Designing a minibinder against Hymenobacter TonB

This site on the energy transducer TonB from Hymenobacter posed a mixed chemical problem: a binder had to cover hydrophobic side chains on strands and a helix while accommodating exposed backbone and several arginines. All structures and outcomes described here were computed, and none was measured.

Target sequence: MPVLQGGIVALRCLLYQNNQLGQPESGYPTGIVFVGFIIDTTGLVRDARILRGLHPALNTEALRLANLLNGRFMPARNNNRPVAVSFTLPVHFPALAPAGRKQQKRCASSFTANTR

Starting binder: DEEAENVLQYIYFSAISAIAKGMPPEEVLSRVESMLRKYMAPKHKKFAERVIKKFKKRHKVWKKKGLSEDAFYDLLMEVFEEFEEELED

This is the structural model for those sequences.
Amino acid sequence: MPVLQGGIVALRCLLYQNNQLGQPESGYPTGIVFVGFIIDTTGLVRDARILRGLHPALNTEALRLANLLNGRFMPARNNNRPVAVSFTLPVHFPALAPAGRKQQKRCASSFTANTR
Amino acid sequence: DEEAENVLQYIYFSAISAIAKGMPPEEVLSRVESMLRKYMAPKHKKFAERVIKKFKKRHKVWKKKGLSEDAFYDLLMEVFEEFEEELED
Repeated sequence: MPVLQGGIVALRCLLYQNNQLGQPESGYPTGIVFVGFIIDTTGLVRDARILRGLHPALNTEALRLANLLNGRFMPARNNNRPVAVSFTLPVHFPALAPAGRKQQKRCASSFTANTR
Repeated sequence: DEEAENVLQYIYFSAISAIAKGMPPEEVLSRVESMLRKYMAPKHKKFAERVIKKFKKRHKVWKKKGLSEDAFYDLLMEVFEEFEEELED
């Protein structure tokens, strides 16, 4: 299986902080867009496509967010060799911040670790 | 423990993939339960049972209140985030 750096909470935080259409009062439908893509043998995101859409503008934003994940996966391994695998990304509209103060700290640390 | 964190991620994103393909909430719950029991190492079996118990409790409330499929996705995510955070402590 691939390993997402920082885990589930870091992912939610990344999507929340980067979602340009994530504000509650946008006028767009609410729900979840599911994006499918390939994590290749080097951990890069390839072939992102909408698996379950919500609205054309939200679908486009979800695809952009999926491509922001480039460089954040360790590739899946089989018998200690990297393999390409499919991955499904849920993107919330409106964007959901992580619950809890501890989880929010984790999210901020993930971003600032890149700049430190 | 990093092994348990990786297994938790795997199970979560496998459940997300199933949801995206249209698997109903009751079947998703059953699969998550089965995967937690199958893939968590013996040393993490009590942790896995705690995750299952929490998920079943949240699902029961969801069902009793007649909440939407989107609310089911939210409870799935919240449970997995809660227990991921616990492993990091």

The 89-residue binder met TonB mainly through helices 1 and 4. Each step edited the incumbent, the best design so far, and edits were carried forward only if they improved on it. Target residues are marked as TonB's; all others are the binder's.

1. Glu84 to His ranked lower than the starting design. The helix 4 glutamate had hydrogen-bonded to the backbone of TonB Ile8 and Val9, whereas histidine only grazed them. A carboxylate probably suited the free amides at the start of that target helix.

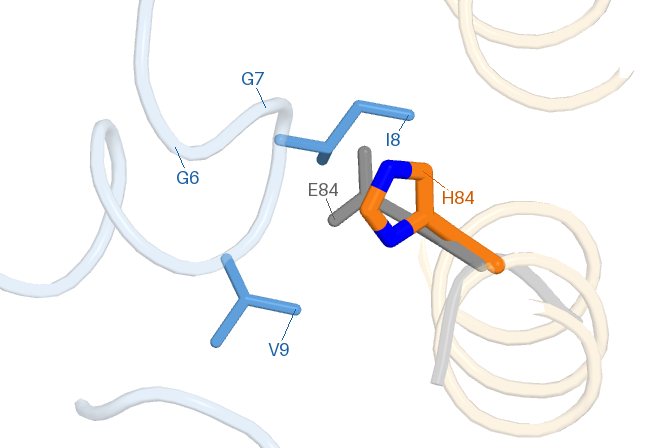
Glu84 to His beside TonB Gly7, Ile8 and Val9, with the old side chain gray, the new one orange and target residues blue. Here and below, any dashes link polar atoms that lie close in one sampled model; a bond that most other predictions lack is treated as absent in the text.

2. Ile16 to Ala with Glu88 to Gln was expected to hurt. From helix 1, isoleucine had covered TonB Phe34, Thr88 and Pro90, but alanine reached only the proline. Gln88 traded a salt bridge with TonB Arg106 for a hydrogen bond to TonB Gln103. Either loss could have mattered.

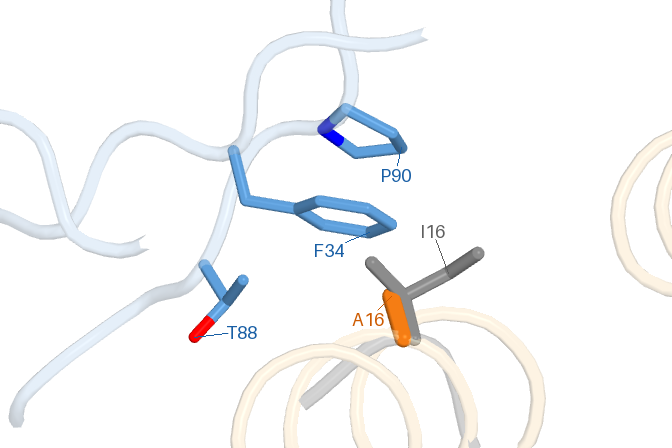
Ile16 to Ala, with TonB Phe34, Thr88 and Pro90.

3. Val7 to Trp and Phe13 to Leu underperformed in silico. Position 7 had no steady contact either way. Leu13 kept TonB Phe87 but lost TonB Leu4 and Leu11, suggesting that it took the larger ring to span this hydrophobic cluster.

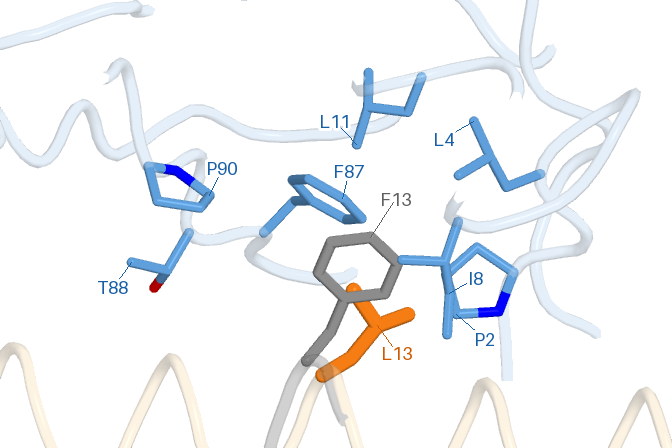
Phe13 to Leu, with TonB Leu4, Leu11 and Phe87.

4. Glu88 to Met was predicted to stabilize the complex and gave a new incumbent. Methionine lay against TonB Arg106 in place of the salt bridge, and Met77 picked up TonB Leu96. An exposed ion pair may have been worth less than nonpolar contact along the arginine.

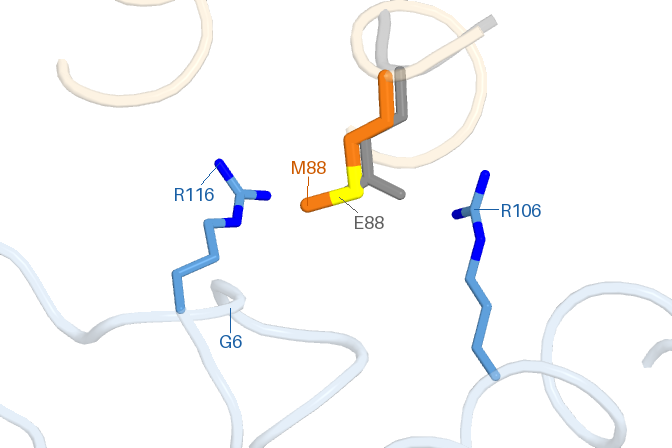
Glu88 to Met, with TonB Arg106.

5. Asn6 to Arg, Ile16 to Asp and Phe80 to Leu ranked far lower. Asp16 lost TonB Phe34, while Arg6 and Leu80 only brushed their predecessors' partners, TonB Val3 and Ile8. A charge on the hydrophobic strand surface was a plausible cost, though not isolated.

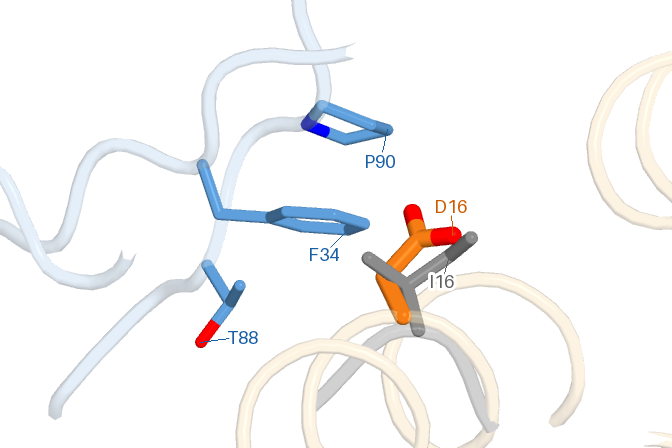
Ile16 to Asp, with TonB Phe34, Thr88 and Pro90.

6. Tyr73 to Phe with Glu85 to Leu outperformed the incumbent in silico, and both were kept. Without its hydroxyl, ring 73 left TonB Arg52 and Phe34 for TonB Pro90 and His92. Leu85 retained TonB Val9 and Gln103 and added TonB Arg106. Better nonpolar packing at either position could explain the gain.

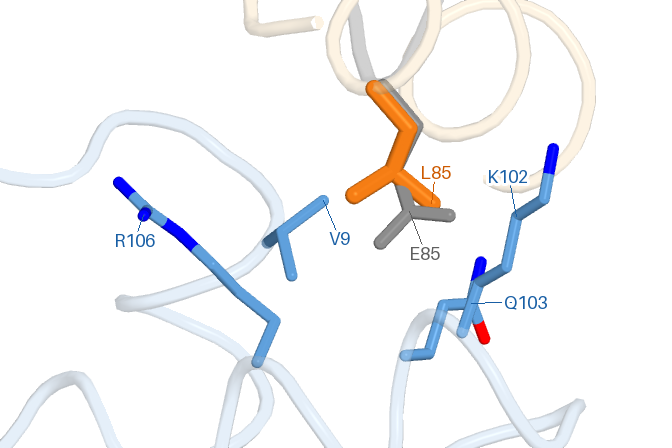
Glu85 to Leu, with TonB Val9, Gln103 and Arg106.

7. Glu84 to Asp was expected to give a weaker binder. Aspartate held the backbone hydrogen bond to TonB Ile8 but lost the one to TonB Val9. Since the charge was unchanged, reach appeared to matter.

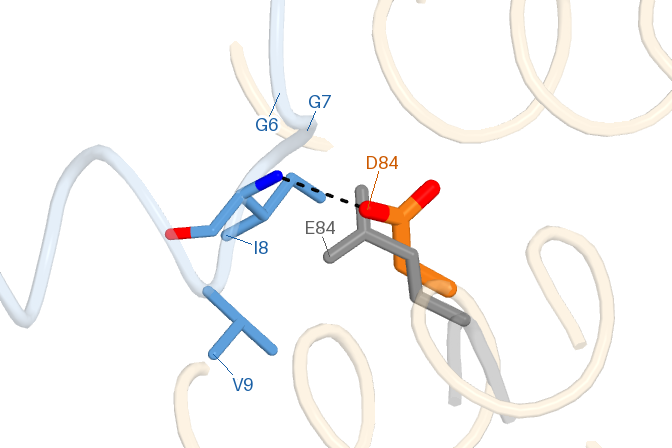
Glu84 to Asp, with TonB Gly7, Ile8 and Val9.

8. Ile16 to Asn, Ala20 to Met and Glu81 to Trp were predicted to destabilize the complex greatly. Asn16 retained only TonB Pro90, and Trp81 replaced the salt bridge to TonB Arg12 with packing. New contacts from Met20 to TonB Leu51 and Thr88 evidently did not compensate.

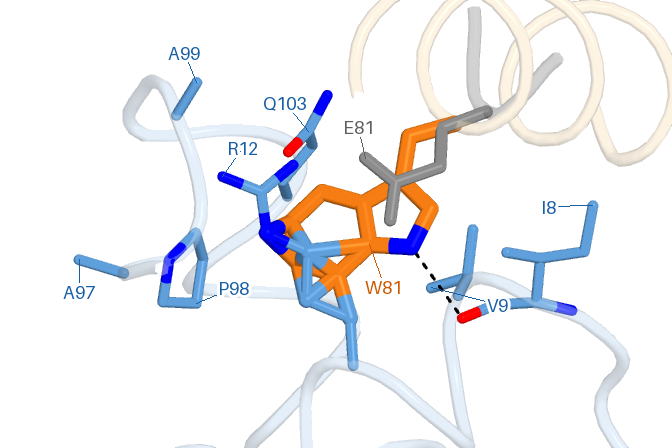
Glu81 to Trp, with TonB Val9, Arg12, Pro98 and Gln103.

9. Phe73 to Pro, Glu81 to Ala and Glu84 to Arg ranked far lower. Pro73 kept only TonB Ile32, Ala81 lost its salt bridge, and Arg84 lost the backbone hydrogen bonds. Proline may also have strained helix 4, so the blame could not be apportioned.

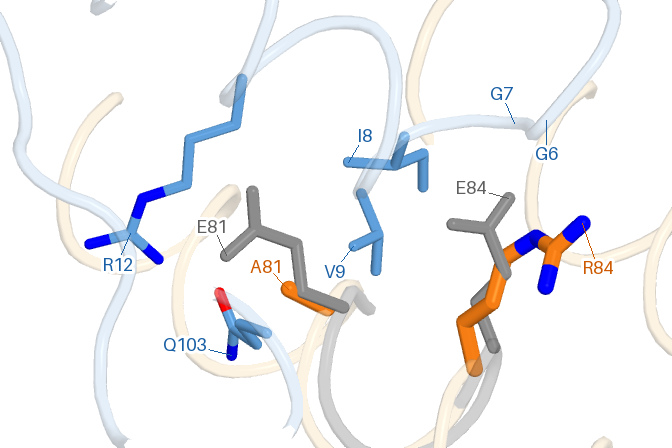
Glu84 to Arg and Glu81 to Ala, with TonB Gly7, Ile8, Val9 and Arg12.

10. Tyr10 to Lys, Tyr12 to Phe and Asp70 to Ser ranked about level with the incumbent, which stayed. Lys10 and Phe12 preserved contact with TonB Met1 and Ile8, respectively. Ser70 gained a hydrogen bond to TonB His92 as Asp74 lost its own, perhaps an even exchange.

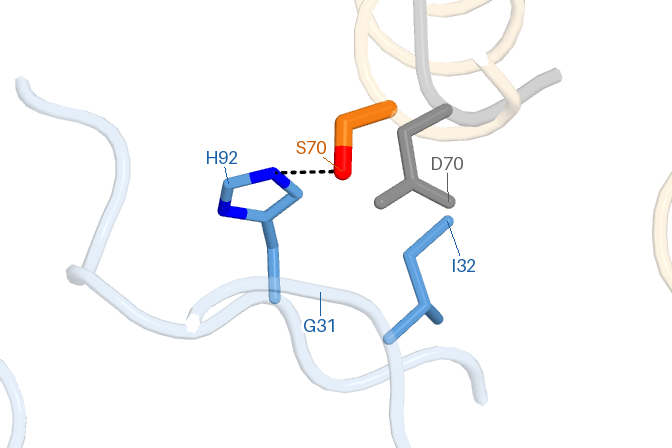
Asp70 to Ser, with TonB Gly31, Ile32 and His92.

11. Tyr12 to Asn, Ser17 to Glu and Glu81 to Arg were expected to hurt badly. Asn12 scarcely reached TonB Ile8, and position 17 remained marginal. Arg81 gave up TonB Ile8, Val9 and Arg12 for TonB Ala99, possibly repelled by the target arginine.

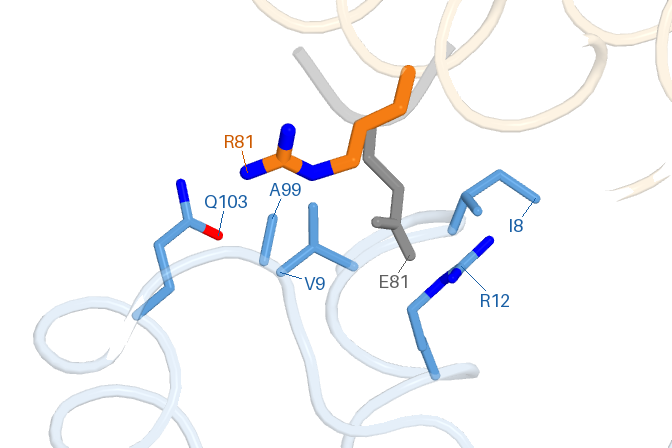
Glu81 to Arg, with TonB Val9, Arg12 and Ala99.

12. Asp70 to Ser alone left the ranking essentially unchanged and was not kept. Aspartate had rested on TonB Ile32, while serine merely skimmed it and TonB His92. The aspartate's contact apparently contributed little.

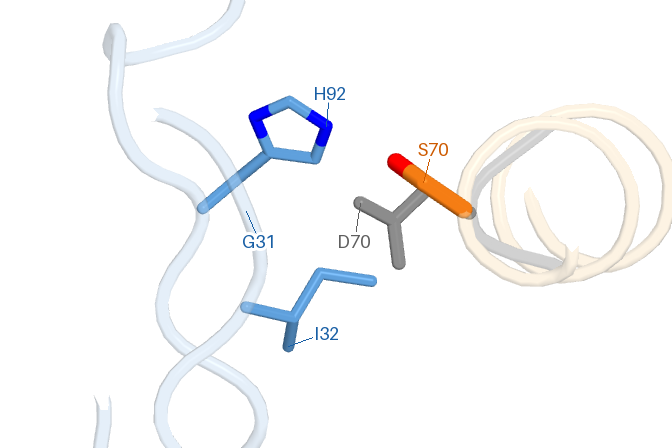
Asp70 to Ser, with TonB Ile32 and His92.

13. Asn6 to Leu, Tyr12 to Ile and Met77 to Ile underperformed in silico. Leu6 added TonB Met1 and Ile12 kept TonB Ile8, but Ile77 lost TonB Leu96. These mixed changes did not clearly explain the result.

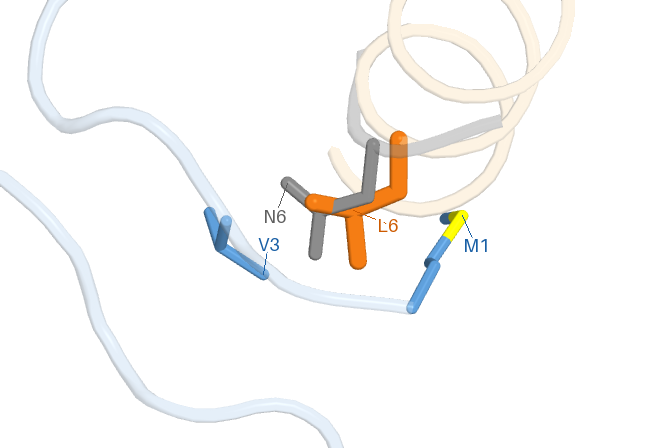
Asn6 to Leu, with TonB Met1 and Val3.

14. Tyr12 to Met, Ala20 to Arg and Glu81 to Tyr were predicted to be about neutral and were dropped. Positions 12 and 20 kept their partners. Tyr81 lost the salt bridge but lay against TonB Ile8, Val9 and Arg12 and hydrogen-bonded to the backbone of TonB Ala99, which may have compensated.

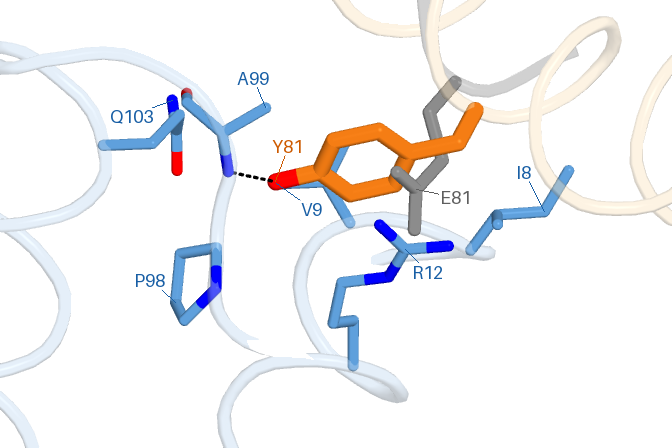
Glu81 to Tyr, with TonB Ile8, Val9, Arg12 and Ala99.

15. Asp70 to Ser, Asp74 to Ile and Met77 to Gln were expected to make a stronger binder, which became the incumbent. Ser70 took over the hydrogen bond to TonB His92, while Ile74 and Phe73 settled against TonB Leu96 as Gln77 largely withdrew. Because serine alone had been neutral, the gain probably required at least one of the other edits.

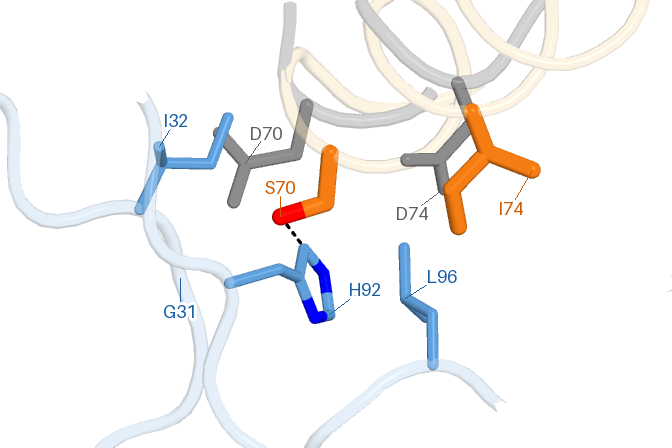
Asp70 to Ser and Asp74 to Ile, with TonB Ile32, His92 and Leu96.

16. Glu69 to Arg, Phe73 to Leu and Glu81 to Asp ranked lower. Charge reversal at 69 removed a salt bridge with TonB Arg52, and Leu73 gained TonB Phe34 but lost TonB Pro90, His92 and Leu96. Asp81 still paired with TonB Arg12, making the other edits likelier causes.

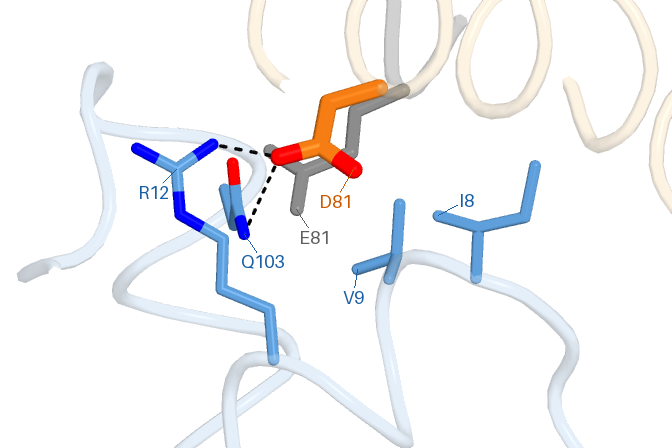
Glu81 to Asp, with TonB Ile8, Val9 and Arg12.

17. Ile16 to Val with Glu81 to Asp roughly tied the incumbent in silico and did not replace it. Val16 still covered TonB Phe34 and Pro90, and Asp81 kept the salt bridge. Shortening seemed tolerable where the chemistry survived.

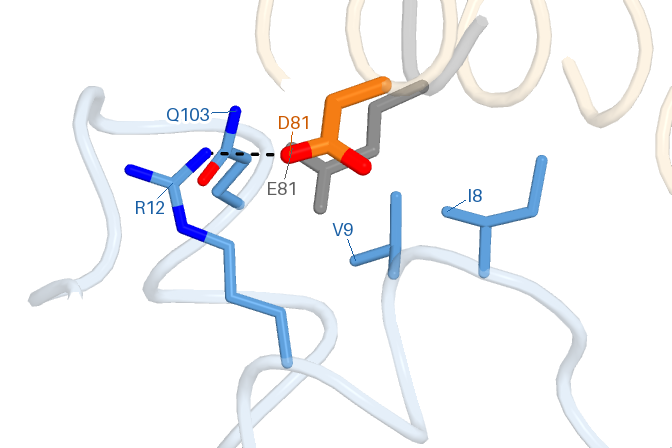
Glu81 to Asp, with TonB Val9, Arg12 and Gln103.

18. Glu69 to His and Gln77 to Glu were predicted to destabilize the complex. Glu77 gained a salt bridge to TonB Arg12 and a hydrogen bond to TonB His92, but Ser70 lost its bond to that histidine and His69 lost TonB Arg52. With step 16, this hinted that the acid at 69 was useful.

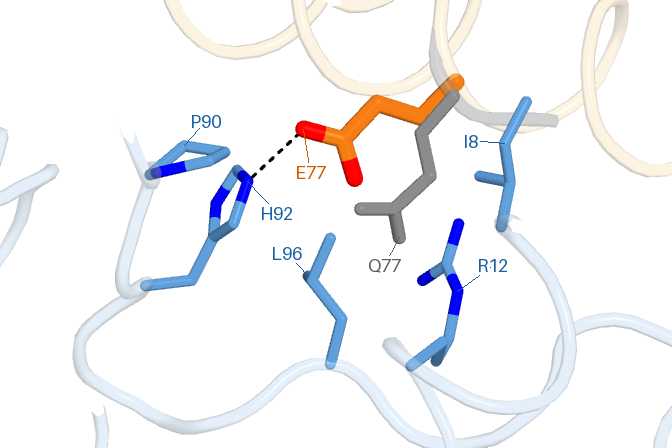
Gln77 to Glu, with TonB Arg12 and His92.

19. Tyr12 to Glu, Phe13 to Glu and Glu82 to Tyr severely underperformed in silico. Glu12 left TonB Ile8 to pair with TonB Arg12, Glu13 lost TonB Leu4 and Leu11, and position 82 had no steady contact. New polar bonds apparently could not repay the lost hydrophobic packing.

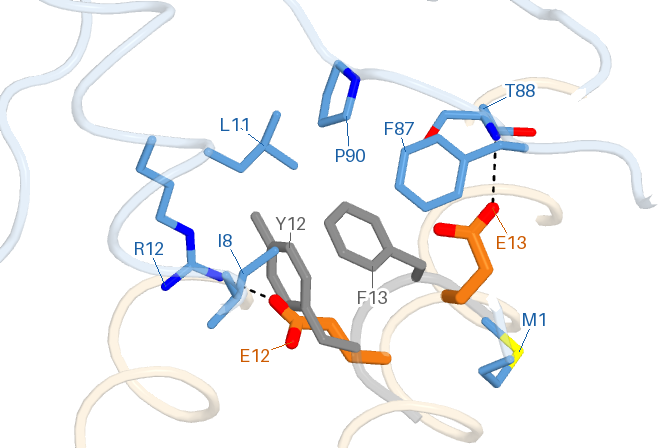
Phe13 to Glu and Tyr12 to Glu, with TonB Ile8, Leu11, Arg12 and Phe87.

The best design came from step 15 and ranked far higher than the start, with a confidently predicted interface. It carried Asp70 to Ser, Tyr73 to Phe, Asp74 to Ile, Met77 to Gln, Glu85 to Leu and Glu88 to Met, all on helix 4.

Final binder: DEEAENVLQYIYFSAISAIAKGMPPEEVLSRVESMLRKYMAPKHKKFAERVIKKFKKRHKVWKKKGLSESAFFILLQEVFEEFELELMD

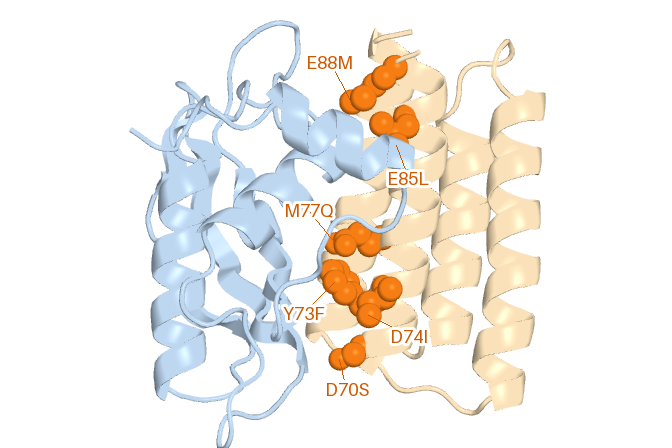
The final complex, with TonB pale blue, the binder pale orange and side chains that differ from the start as orange spheres.

On helix 1, the predictions favored a hydrophobic face: an aromatic ring at 13 for TonB Leu4, Leu11 and Phe87, a branched aliphatic residue at 16 for TonB Phe34 and Pro90, and a large, mostly nonpolar side chain at 12 for TonB Ile8. On helix 4, they favored Phe73 and Ile74 around TonB Leu96, Leu85 and Met88 along TonB Arg106, and a hydrogen-bond partner for TonB His92.

Acids were favored selectively: a full-length glutamate at 84 for the backbone of TonB Ile8 and Val9, probably Glu69 for TonB Arg52, and an acid at 81 for TonB Arg12, although tyrosine was tolerated there in one combination. The predictions argued against polar residues at 13 and 16, short polar or acidic ones at 12, and arginine at 69, 81 or 84. The evidence was cleanest at 84 and 88, where single edits changed the ranking; the other preferences were inferred from combined edits.